Scientist: The target is a bacterial glyoxalase/bleomycin resistance/dioxygenase family protein.

Its sequence is: MKRFHVNVRIKDLTESVAFYTALFGTEPTVLKEDYAKWMLEDPRINFAISLRPENAGIEHLGIQAESPEELIEVYGRLKNAKATIREEGKCTCCYAKSEKSWITDPQGVDWEAFYTFGSATVYGEGQNARPASQTQNAVEV

The starting nanobody is: EVQLVESGGGLVQTGDSLRLSCAASGSDFSRAKFAWFRQAPGKQRELVARVNAGGTTEYADFAKVRFTISRDTAKQTVYLQMSSLRPEDTAVYYCAVRWAMENYWGQGTQVTVSS

Predicted structure:
């Protein structure tokens, strides 16, 4: 059974954790100095917040698969609908190891389709490493 | 592969107009967000204008009156119409696109405005 995913960029971790803990009625499942995540069954959501003070707001939505087979089903439906998928393959992002792809919907909203198979001690590695302040992706487009 | 190619820059006089073009490929043009940024020598790169997939635009304060961003899906091209140019508009102008959670940049086009 798949889970809905949301990533929200936030201005202040302490304030945001307090707010979402009240909203969801539970403490975060993952809490780091720059990140928090609620993995809930009711609502069935993977809700993540990432500290990005200069650029607060919803970053992306997603569908979290619970198996590679579920992820393949999502890819198949999107390909049948002729959606353009940007595949990343296996990666480390948001303190997790995942297989993922990105899709931009007709409204310009970015969607992550992913399956998580492990955890990580760092926010990201390789292609998904947290950008340094001087990278070309440091400026919000 | 996503590619952006700017054109239309050059040397002009104060008060002149220029239209910059950005030819885009490799992204889903109609769903992507586009922007123009500029960088003067010794300064940080700064936003000039944005346009989202729905056609909504956003402008920096210095650009609100004099510059217009637009997009043409049929030509896969984004434009920056610049009017009443001033010496302080001298910069390298960059086209940027946001698509599928990644930012892509062109190599830039030089605009030089003489007194």

Colleague: All structures and mutation effects here are computed, not measured by experiment.

Scientist: What does A100G in the nanobody's CDR3 do?

Colleague: It is predicted to be strongly deleterious. A100 rests against target R86 and W102, while its backbone hydrogen-bonds to R86, T104 and D110. The mutant cannot be placed reliably on the target. Glycine removes the methyl group and may leave the loop too flexible to hold those bonds.

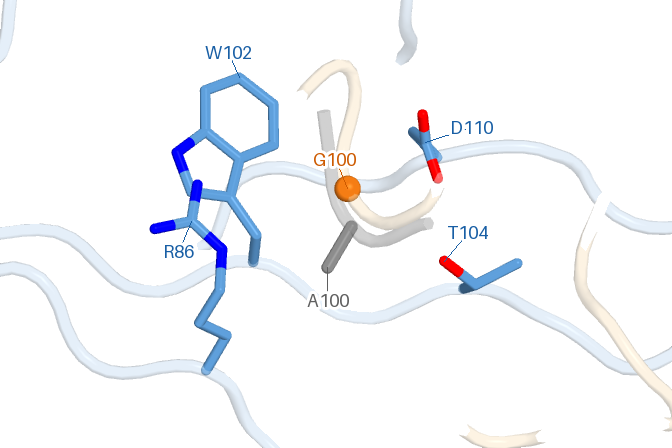
A100G overlaid on the earlier pose near target R86, W102, T104 and D110, with the old side chain gray, the new orange and target residues blue. Here and below, any dashes link polar atoms that lie close in one sampled model; the discussion ignores those that don't recur across predictions.

Scientist: And K33S, in CDR1?

Colleague: That is also predicted to be strongly deleterious. K33 only grazes target E140 and V141, yet with serine no dependable binding mode emerges. Such light contacts do not explain the loss.

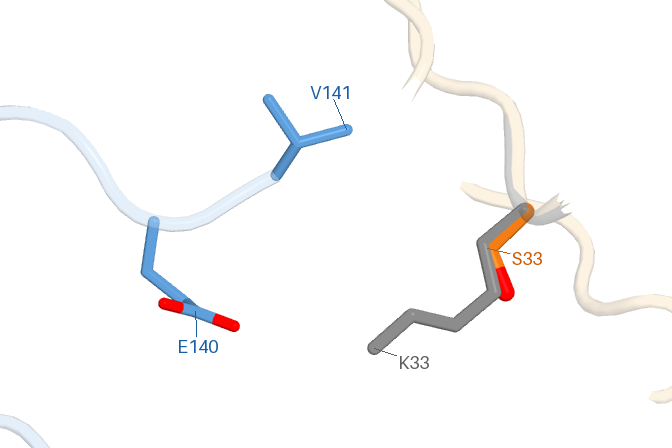
K33S overlaid on the earlier pose, beside target E140 and V141.

Scientist: How about A100V?

Colleague: The prediction is deleterious, and the mutant's placement is uncertain. Valine branches right next to the backbone, which may make the hydrogen-bonding geometry of A100 harder to adopt.

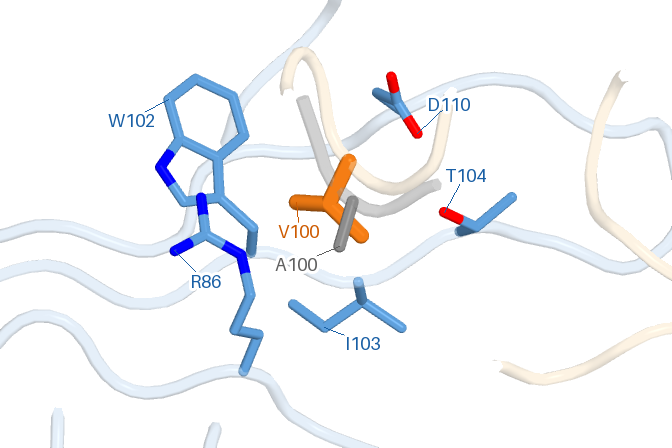
A100V on the earlier pose, with target R86, W102, I103, T104 and D110.

Scientist: What about N103G, further along CDR3?

Colleague: It is predicted to be deleterious. N103 lies against V141, the last residue of the target chain, and the mutant has no trustworthy pose. Losing the side chain probably removes support for that tail.

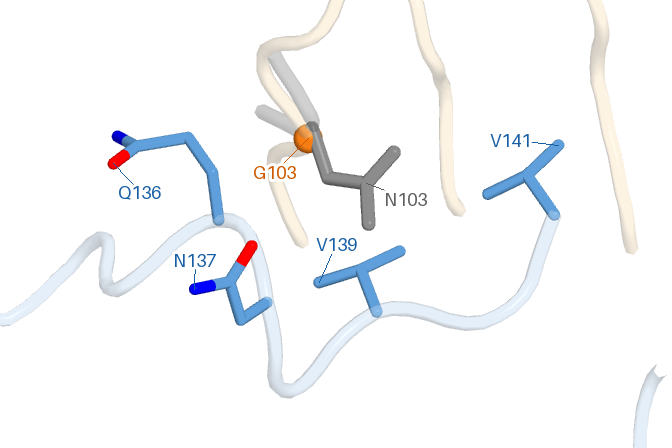
N103G with target Q136, N137, V139 and V141.

Scientist: What happens with R31H in CDR1?

Colleague: This mutant is predicted to be deleterious, so the starting design remains the current lead. R31 hydrogen-bonds to the backbone of target T104 and lies along T104, D105 and P106. Histidine yields no convincing arrangement, perhaps because its short, rigid side chain lacks arginine's reach.

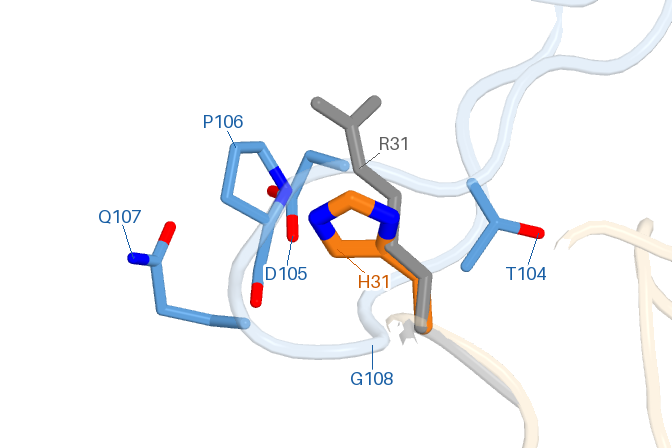
R31H on the earlier pose, alongside target T104 through G108.

Scientist: How does the CDR3 combination A100L/M101G/E102R fare?

Colleague: It is predicted to be beneficial and becomes the current lead. L100 keeps the backbone bonds to target R86 and T104, though not D110, and extends its packing beyond R86 and W102 to T84, I103 and T104. G101 gives up methionine's packing against target E59, H60, W102 and D110, along with its backbone bond to D110. R102 presses against target R86 despite their like charges, where glutamate hardly made contact. Binder R98 also gains a salt bridge to target E59. Leucine's broader packing plausibly helps, but the mutations come together, so none can take the credit alone.

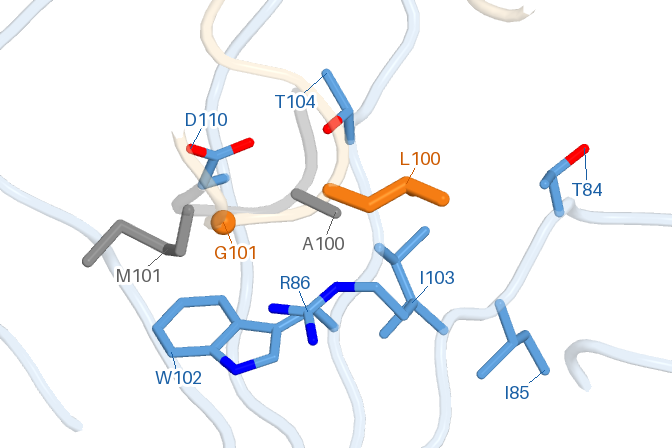
A100L/M101G amid target T84, R86, W102, I103, T104 and D110.

Scientist: On that background, what does V97T do?

Colleague: It is predicted to be neutral and is not carried forward. Valine and threonine have similar shapes, and either one at this CDR3 position merely brushes target V141. Binder G101 gains a backbone bond to target D110, without a clear overall benefit.

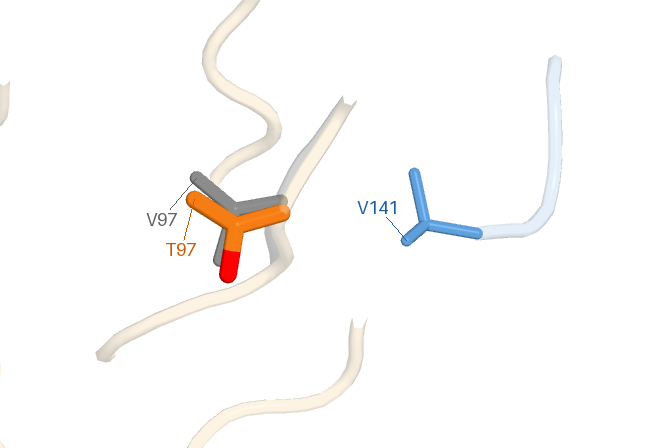
V97T near target V141.

Scientist: What about K33I?

Colleague: The prediction is strongly deleterious. In the current lead, K33 makes only glancing contact with target G108, D110 and V141, but isoleucine leaves the complex without a reliable pose. Since serine also fares badly, lysine's charge or length may matter near these acidic and terminal residues.

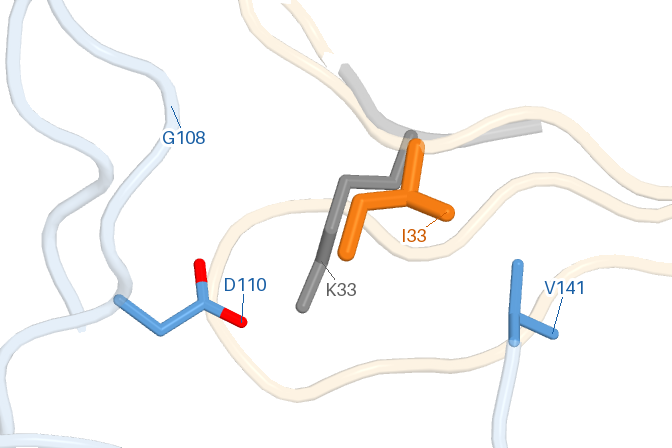
K33I overlaid on the earlier pose, with target G108, D110 and V141.

Scientist: And F34S, next door in CDR1?

Colleague: It is predicted to be deleterious. F34 scarcely reaches target V141, and serine makes no consistent contact, although binder G101 again gains its bond to target D110. This position usually faces into a nanobody's core, so the ring may support the loop from beneath.

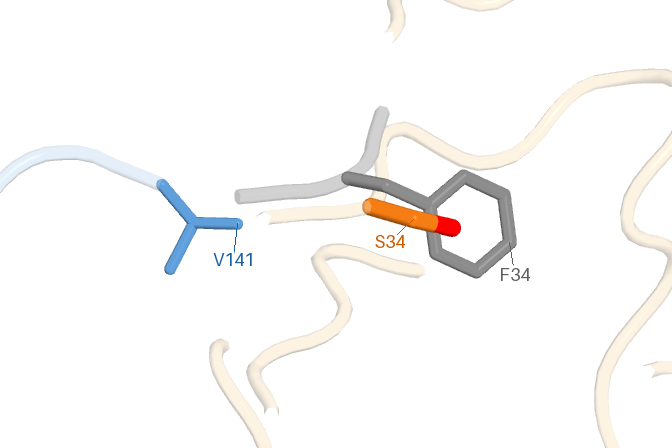
F34S near target V141.

Scientist: What does N103D give?

Colleague: This mutation is predicted to be beneficial and joins the current lead. N103 hydrogen-bonds to the backbone of target V139, whereas aspartate bonds to that of V141 and still packs against it. Binder R45 now meets target V139, and G101 bonds to target D110. Meanwhile, binder A96 loses contact with V141, and R98 loses a salt bridge to target D110 and sits near the positive target R9. With glycine unfavorable here, a short polar side chain seems useful for holding the tail, and aspartate may position it better.

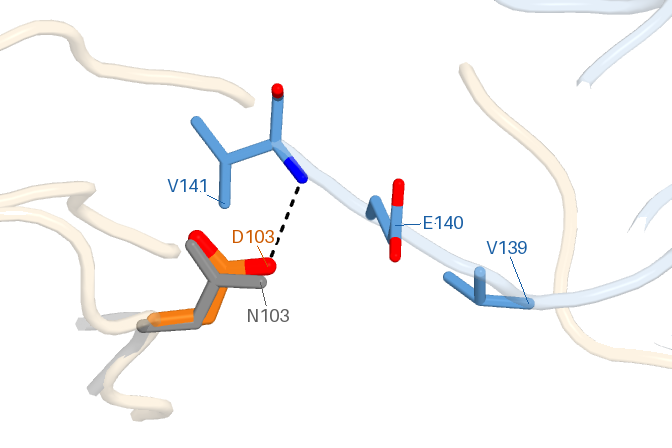
N103D beside target V139, E140 and V141.

Scientist: How about G101A in CDR3?

Colleague: It is predicted to be beneficial, and the current lead takes it up. Alanine keeps the backbone bond to target D110 and adds packing against target W102 and D110. Binder R31 gains packing on target T104, while R102 loses a hydrogen bond to target Q127. The methyl group probably fills some of the space methionine vacated and steadies the loop.

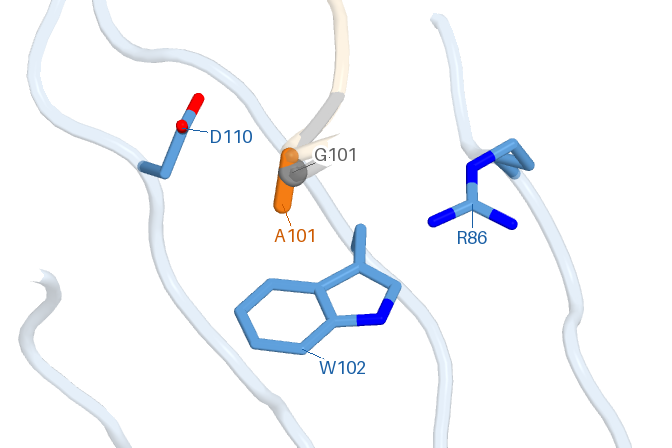
G101A with target R86, W102 and D110.

Scientist: What is the effect of A35F in CDR1?

Colleague: It is predicted to be strongly deleterious. A35 just skims target V141, and phenylalanine finds no stable contact. The nanobody shifts, and its K33 loses the packing and hydrogen bond it makes with V141 in the current lead, while also moving away from target R9. The bulky ring probably crowds the space where the tail sits.

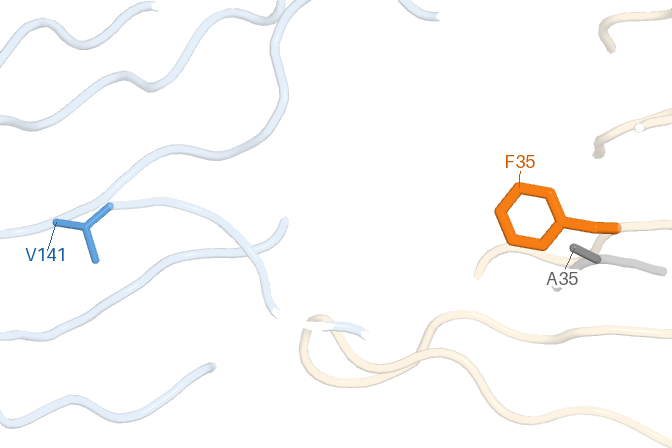
A35F near target V141.

Scientist: And R31F?

Colleague: Strongly deleterious is the prediction, with no well-defined complex. Phenylalanine offers a packing surface, but its side chain cannot donate arginine's hydrogen bond to the backbone of target T104, which may account for the loss.

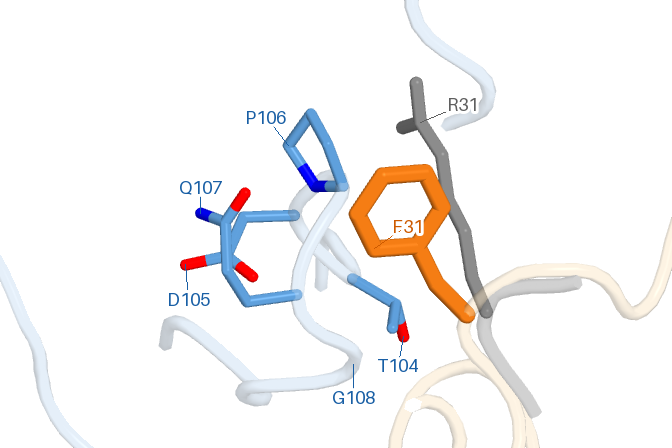
R31F on the earlier pose, alongside target T104 through G108.

Scientist: What does L100V do?

Colleague: This mutant is predicted to be deleterious. Valine retains the backbone bonds to target R86 and T104 and the packing on R86, W102 and I103, but no longer packs against T84 or T104. Binder R31 also loses its packing on T104. Valine trails both alanine and leucine in their respective backgrounds, which suggests that shape matters here as well as size.

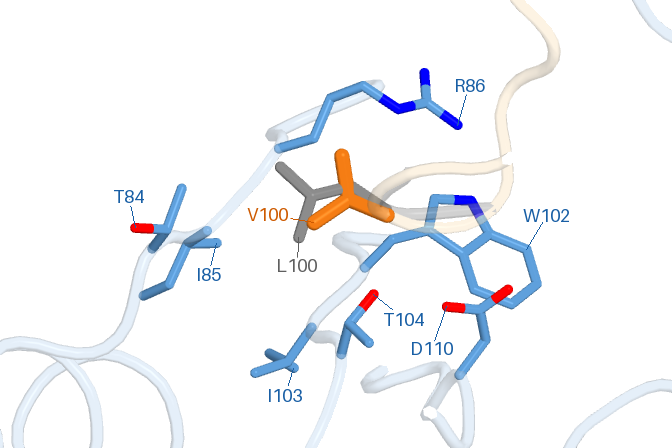
L100V amid target T84, R86, W102, I103 and T104.

Scientist: How does R31T fare?

Colleague: It is predicted to be strongly deleterious. Threonine keeps contact with target P106 but loses the T104 hydrogen bond and the packing along T104 and D105. Binder R98 regains its salt bridge to target D110, which does not compensate. Like histidine and phenylalanine, threonine apparently cannot supply both reach and a hydrogen-bonding tip.

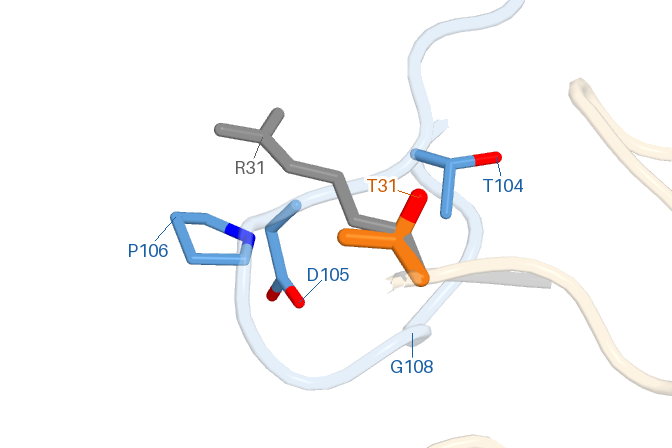
R31T with target T104, D105, P106 and G108.

Scientist: Which design is best overall?

Colleague: The one carrying A100L/M101A/E102R/N103D. It is predicted to be far better than the starting nanobody, and its interface is modelled with confidence.

Its sequence is: EVQLVESGGGLVQTGDSLRLSCAASGSDFSRAKFAWFRQAPGKQRELVARVNAGGTTEYADFAKVRFTISRDTAKQTVYLQMSSLRPEDTAVYYCAVRWLARDYWGQGTQVTVSS

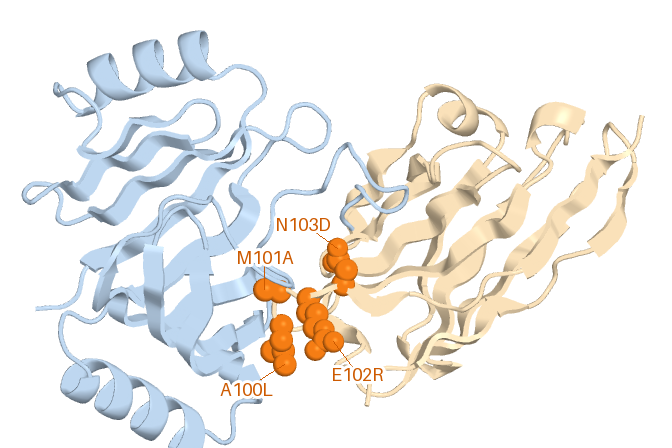
The whole final complex, with the target pale blue, the binder pale orange and the side chains of A100L/M101A/E102R/N103D as orange spheres.

Scientist: So what does this target want from a binder?

Colleague: The predictions favor a CDR3 whose backbone hydrogen-bonds to the target's strand residues R86, T104 and D110. Leucine at binder position 100 spreads across that surface, with W99 packing beside it and alanine at 101 against target W102. In CDR1, they favor arginine at 31, reaching along target T104 to P106, and lysine at 33, beside target V141.

They also favor a cradle for the target's V139 to V141 tail, with aspartate at binder position 103 bonding to its backbone. Binder F37, R45, R50, R98 and W105 line that cradle, and R98 also pairs with target E59, though none of these is probed by mutation. Binder R102 is accommodated beside target R86, but its own contribution is unknown.

The changes to avoid in the binder are glycine or valine at 100, glycine at 103, a bulky ring at 35, serine in place of F34, and replacement of the long, positive side chains at 31 and 33.